Changing a minibinder against very-long-chain 3-oxoacyl-CoA synthase

The target is very-long-chain 3-oxoacyl-CoA synthase from Pentapetalae: MAIAGNALKTNITTLGPLVLPVSEQLLFFVTLVARKNSSTRIKPYIPDFKLAFDHFCIHAGGRAVIDELEKNLRLEPIHVEASRMTLHRFGNTSSSSIWYELAYIEAKGRIRKGQRVWQIAFGSGFKCNSAVWEALRNVKPSANSPWLDCIDRYPVKILH

The starting binder, and first parent sequence, is: QYYRPQYVISVVLVDDDDDDDTELVLFALALSLRLRLDDDDDDDKSFTFTTTTKNFDLTVIAFS

Here is the predicted structure of the unmutated complex.
Amino acid sequence: MAIAGNALKTNITTLGPLVLPVSEQLLFFVTLVARKNSSTRIKPYIPDFKLAFDHFCIHAGGRAVIDELEKNLRLEPIHVEASRMTLHRFGNTSSSSIWYELAYIEAKGRIRKGQRVWQIAFGSGFKCNSAVWEALRNVKPSANSPWLDCIDRYPVKILH
Amino acid sequence: QYYRPQYVISVVLVDDDDDDDTELVLFALALSLRLRLDDDDDDDKSFTFTTTTKNFDLTVIAFS
């Protein structure tokens, strides 16, 4: 997590207690206390943010950041699909990428009422921003969605 | 309107300090903020918290 290291760590440590069930908060806290009180190295507990969020939008400068977040947060391929397909279809769209990603999830018909979306952006290696949204209804793609003409062709296999 | 904002969290690092005590302080702060938000029944009030330390700038916006 070198690119997004301490900024991400600070961001998710702040976000966790705001969005996670008490059981995850207790696991994080107990592990943190045990690490400080023990001469034995105890691995930090990374909470399962899949318990708080249904959809993830990663604003990333490239494949490596998406790969790193998928690994470190233990996300599944479905959770990073929108980010990967946006990078493949449109390239690095800067600040617009999180909106292309949300549009992807909408075009796939995956946004259901009450579901939460976590948008994550990194800048310069020293900045990390999170935005959390709750869907107020099942969301259909707009008539202006950038995916309307092509969504049926996605996801595609990305070859390395 | 299709989405309600819940939180915005902005972090800007000032110093690259990897300190477990920082994590404990942040956890306690975030839990305190959550408890205040759960206890407050003012439906139309957003809440903004900003702190500046020698390690980072943190802004939390919570929407109600």

Every structure and every shift in binding described here is a computed prediction, not a measurement.

If F27V and F56S were made in the binder, would predicted binding suffer? Yes, it would, so the parent sequence stays. In the binder's helix, F27 lies against target P17, Q25, F28 and F29, whereas valine reaches only F28. On the third strand, S56 hardly meets target T10, where F56 rested. Lost nonpolar surface probably explains the decline, though either change could be responsible.

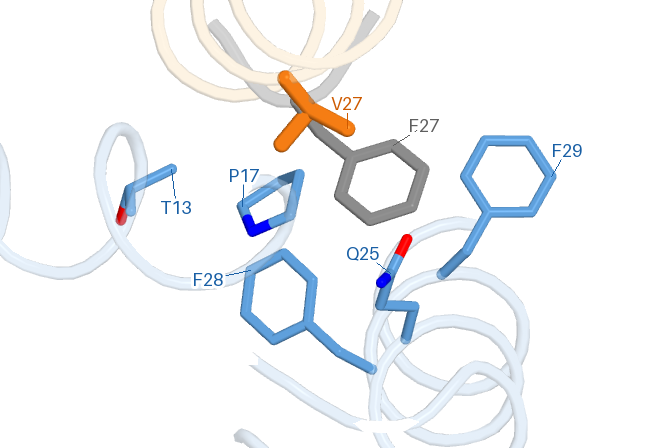
F27V beside target P17, Q25, F28 and F29, with the old side chain gray, the new one orange and target residues blue. Each close-up shows one of several predicted models, with close polar atoms joined by dashes; the discussion ignores those that don't recur across predictions.

True or false: D20S with E23F strengthens predicted binding? False; it is essentially unchanged, and neither helix change is kept. Binder E23 forms salt bridges with target K9 and R35. Phenylalanine gives these up, stays against K9 and L32, and adds T13, while S20 loses a faint touch on target K36. New packing may offset the lost charge pairing.

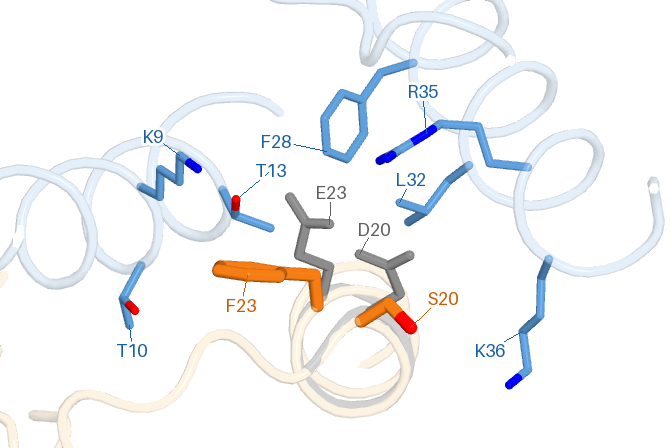
E23F and D20S near target K9, T13, L32, R35 and K36.

Would you expect D20A with L24I to loosen this binder's hold? No, the modelled hold is about the same, and the parent sequence stands. A20 settles against target K36, which aspartate only grazed, and I24 keeps target L32 while exchanging F29 for K36. This end of the helix seems to tolerate modest repacking.

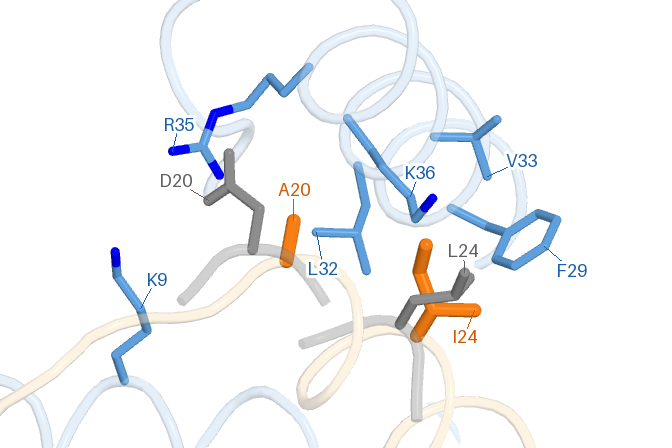
L24I and D20A near target F29, L32 and K36.

Is the variant with Q6L and F56Y a stronger binder? No, it is predicted to bind about as well, and is set aside. On the binder's first strand, Q6 hydrogen-bonds to target R116 and E134. Leucine simply leans on them, preserving the backbone bond to target V132, which suggests the side-chain bonds are replaceable. Y56 meets target T10 as phenylalanine did.

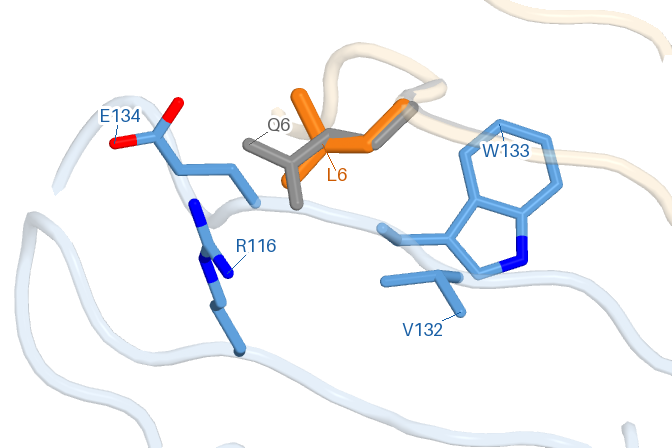
Q6L with target R116, V132 and E134.

What do Y2W and R4F do to predicted affinity? They leave it about level, and are not carried forward. Like tyrosine, W2 lies against target R137 and V139 and bonds to the backbone of L136. F4 loses the salt bridge to target E134 but retains the backbone bond to it and the contact with L136. Backbone pairing may matter more here than charge.

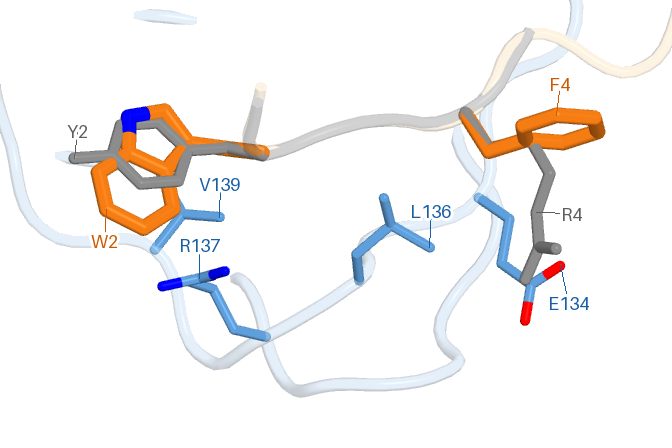
Y2W and R4F with target E134, L136, R137 and V139.

If Y3E and L31F were made, would binding suffer? Yes, predicted binding would fall sharply, so both are dropped. Binder Y3 nestles among target L102, I111, W133, A135 and V139 and hydrogen-bonds to E106, while binder L31 only skims target P17 and Q25. The variant cannot be placed reliably, so its contacts are unknown. A negative charge in a greasy pocket beside E106 is a plausible cause, though the bulkier F31 may contribute.

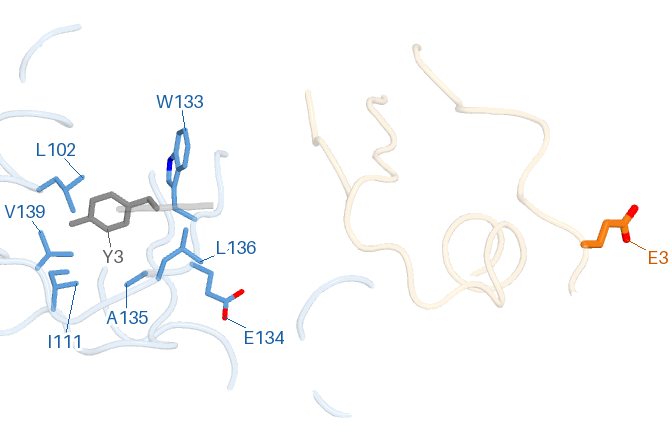
Y3E, laid onto the parent's pose, among target L102, I111, W133, A135 and V139.

True or false: R4Y with D20E strengthens binding? False; computed binding hardly moves, and the parent sequence remains. Y4 keeps the backbone bond to target E134 and the contact with L136, again suggesting that arginine's salt bridge is dispensable. E20 finds no lasting partner, and binder E23 loses its salt bridge to target K9.

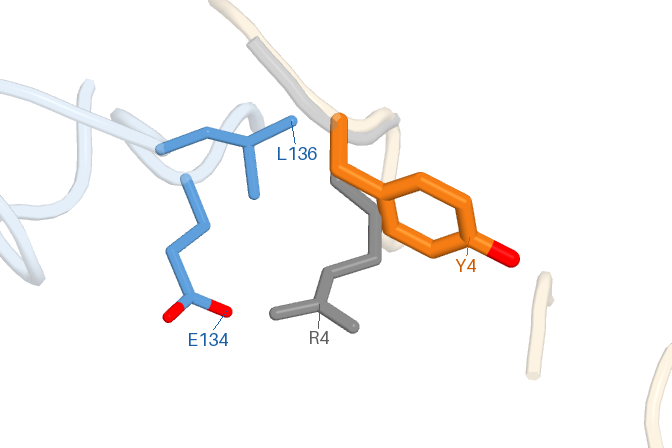
R4Y beside target E134 and L136.

Would you expect Y2L with R4P to loosen the hold? Yes, the predicted hold loosens greatly, and the variant is discarded. Binder Y2 and R4 pair through their backbones with target L136 and E134, but the variant has no dependable bound arrangement. Proline lacks the amide hydrogen used in strand pairing, which could explain why position 4 accepts aromatic residues yet fares badly here. Losing the Y2 ring may also count.

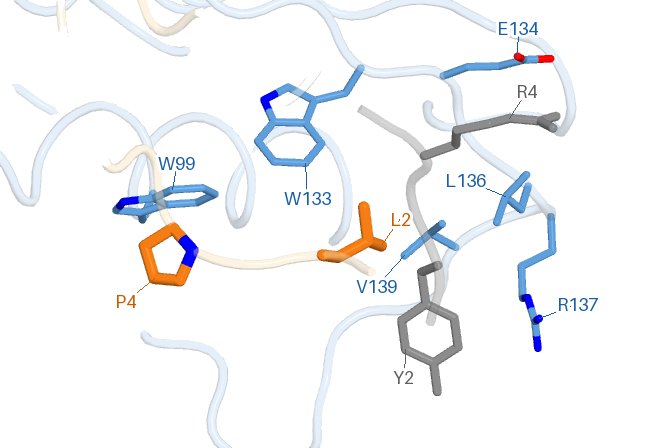
R4P and Y2L, laid onto the parent's pose, near target E134, L136, R137 and V139.

Is the variant with V8S and L13V a stronger binder? No, its expected binding is similar, and it is not adopted. Binder position 8 only brushes target S130 with either side chain. V13 loses leucine's packing against target F126 but keeps the backbone bond to it, along with contacts to N6 and A7. A smaller nonpolar residue apparently suffices there.

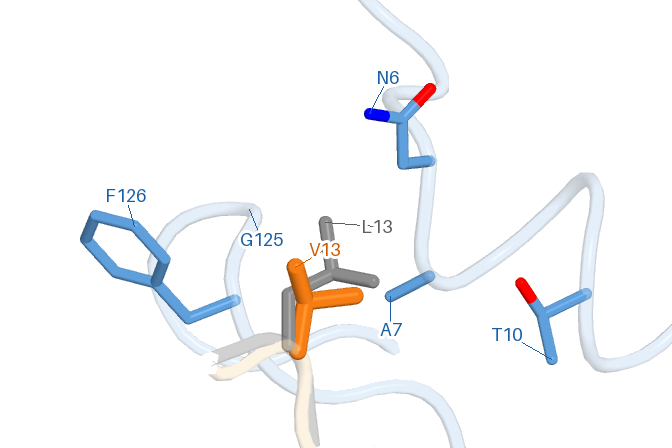
L13V with target N6, A7 and F126.

What do I9Y and F27Y do to predicted affinity? They lower it, so the parent sequence stays. Y9 adds hydrogen bonds to target N11 and S130, and Y27 trades packing against target Q25 for a bond to its backbone. Binder L33 gains target L18, but binder V11, L26 and F56 lose their contacts with target N11, T13 and T10, respectively. The larger side chains may disturb neighboring packing more than their new bonds repay.

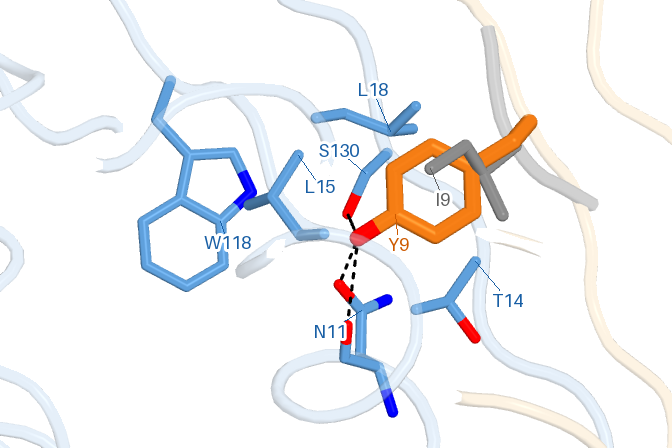
I9Y among target N11, T14, L15 and S130.

If F27M and R34P were made, would binding suffer? Yes, it is predicted to weaken, and neither is kept. Binder R34 normally hydrogen-bonds to the backbone of target P17 and L20. Proline cannot do this and tends to distort helices, which may be why the binder shifts position. M27 now lies against target S95 and A121, P34 grazes W133, and binder D18 and D21 lose their salt bridges.

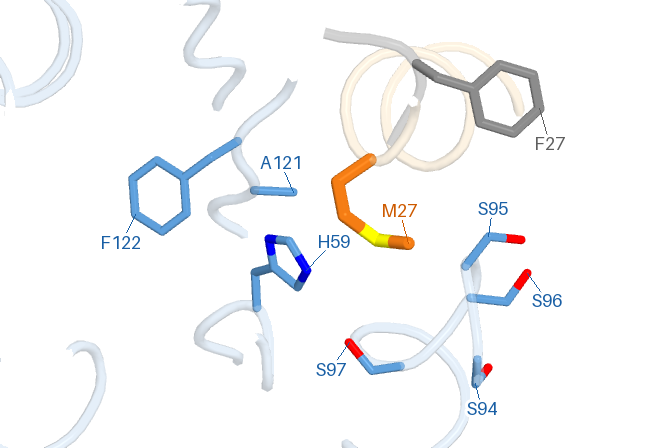
F27M near target S95 and A121, with the old binder laid onto the new pose.

True or false: Q1F with V60P strengthens binding? False; predicted binding gets much weaker, and both are dropped. Binder Q1 scarcely reaches target L136, and V60 only skims target T14 and L18. These contacts do not explain the result, and the variant yields no trustworthy placement. Proline may disrupt the binder's third strand and hence its fold.

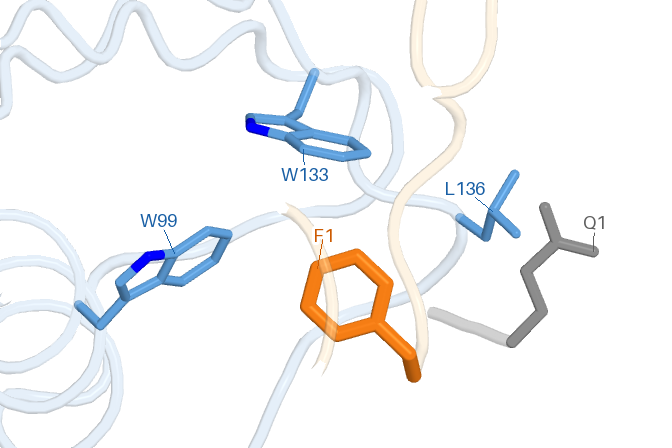
Q1F near target W99, W133 and L136.

Would you expect V11I with E23L to loosen the hold? No, the predicted hold tightens, and both changes enter the parent sequence. I11 keeps the backbone bond to target C128 and packing against T10 and N11, though it leaves A7. L23 surrenders the salt bridges to target K9 and R35, stays against K9 and L32, and adds T10 and T13, which binder F56 and L26 respectively release. Nonpolar side chains seem to suit this face of the target helix, but neither change can be credited alone.

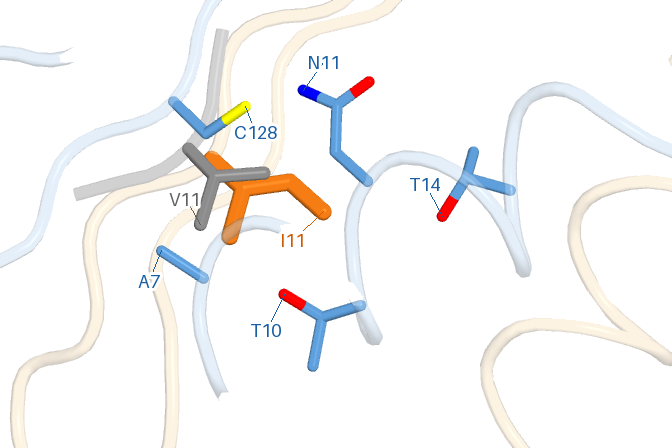
V11I with target A7, T10, N11 and C128.

Is the variant with L13E and L24V a stronger binder? No, it is modelled as weaker than the new parent sequence, and is discarded. Binder L13 covers target N6, A7, T10 and F126. Glutamate keeps the backbone bond to F126, but its side chain engages only T10, partly through a hydrogen bond. V24 retains target L32 while losing F29 and K36. Thinner packing at either site could account for the loss.

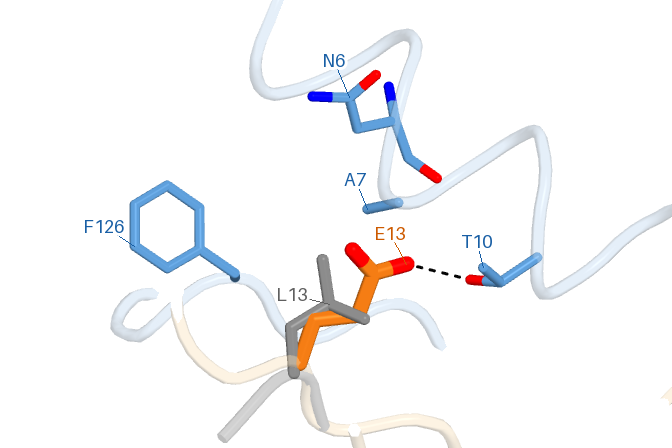
L13E with target N6, A7, T10 and F126.

What do D18Y and R34W do to predicted affinity? They lower it steeply, so neither is retained. In a binder loop, D18 hydrogen-bonds to target N6 and pairs with K9, whereas tyrosine bonds to T10 instead. W34 still touches target L18 but loses arginine's hydrogen bonds to the backbone of P17 and L18. Arginine suits exposed carbonyls near a helix end, so its removal may be costly, as may the bulk of Y18.

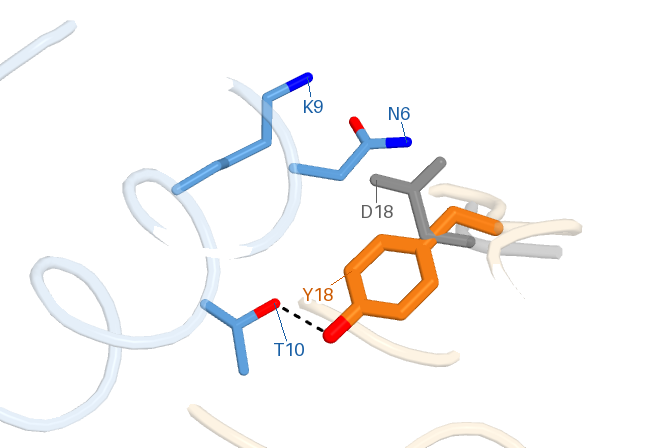
D18Y beside target N6, K9 and T10.

If I9V and D18V were made, would binding suffer? No, predicted binding would improve, and both join the parent sequence. V9 preserves the backbone's bonds to target N11 and S130 and the packing against T14 and L15, while its side chain exchanges L18 for N11. V18 gives up aspartate's polar links to rest against target N6 and T10. Compact nonpolar residues appear to fit here, and the salt bridge to target K9 seems unnecessary.

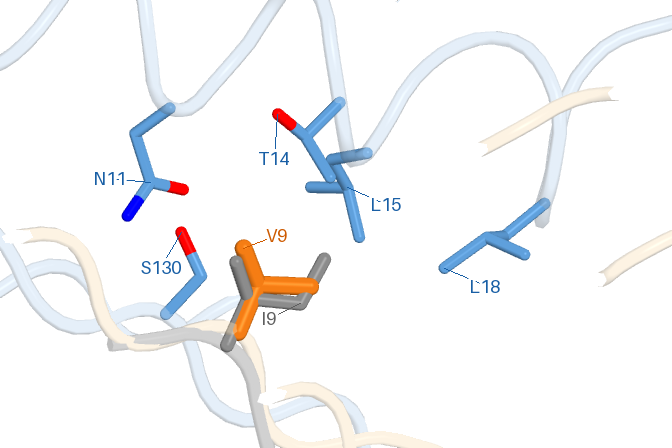
I9V among target N11, T14, L15, L18 and S130.

True or false: P5Q with V12E strengthens binding? False; computed binding gets weaker, and the parent sequence stands. Q5 still meets target W133 and E12 still meets target K127, so the local contacts explain little. Farther away, binder V18 and L23 both lose target T10, perhaps because the altered strand seats the binder differently.

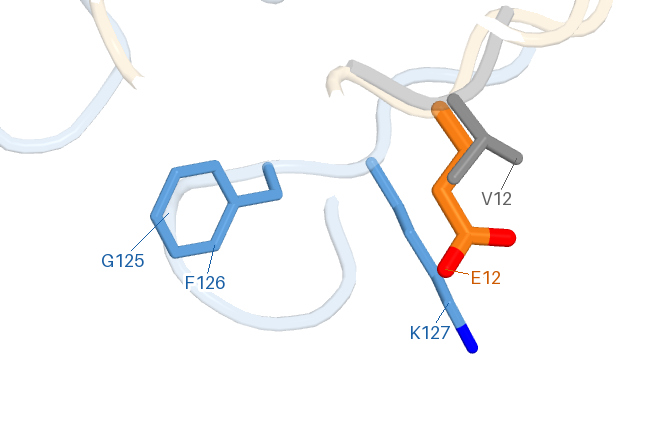
V12E beside target G125, F126 and K127.

Would you expect I11Q with L23T to loosen the hold? Yes, it loosens in the prediction, and neither change is kept. Q11 adds hydrogen bonds to target A7, T10 and N11. T23 keeps target L32 and gains F28, but leaves K9, T10 and T13. The added polar bonds apparently do not make up for the lost nonpolar cover on the target helix.

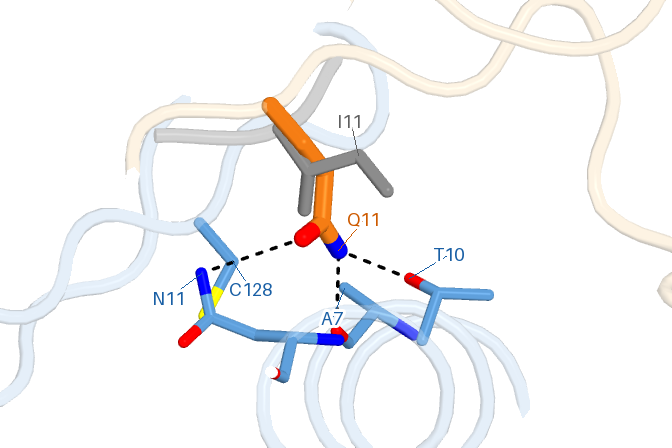
I11Q with target A7, T10, N11 and C128.

Which design is best overall? It carries I9V, V11I, D18V and E23L, and is predicted to bind far better than the start, with a confidently modelled interface.

Its sequence is: QYYRPQYVVSIVLVDDDVDDDTLLVLFALALSLRLRLDDDDDDDKSFTFTTTTKNFDLTVIAFS

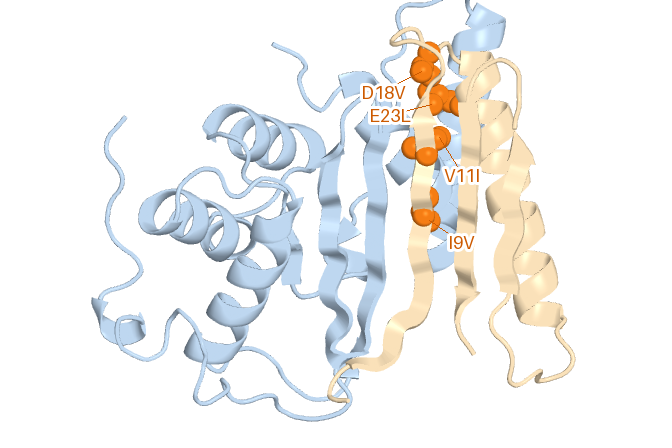
The whole final complex, with the target pale blue, the binder pale orange and the side chains that differ from the start as orange spheres.

What does this target want from a binder? The predictions favor an extended segment whose backbone, at binder positions 2, 4, 6, 7, 9, 11 and 13, pairs with the target from L136 back to F126. Along it, they favor Y3 in the pocket around target W133, Y7 against target L18 and V19, and branched nonpolar residues farther on: valine at 9, isoleucine at 11, and leucine or valine at 13. Binder position 4 tolerates aromatic residues, and position 6 tolerates leucine.

Beyond that strand, the predictions favor binder V18 and L23 against target T10 and its neighbors, leucine or isoleucine at 24 against target L32, F27 against target P17, F28 and F29, and R34 bonding to the target backbone near P17. They disfavor variants with proline at binder position 4, 34 or 60, glutamate at 3, 12 or 13, large rings at 9, 18 or 34, or polar residues at both 11 and 23. Because every change comes paired with another, these single-position preferences remain inferences.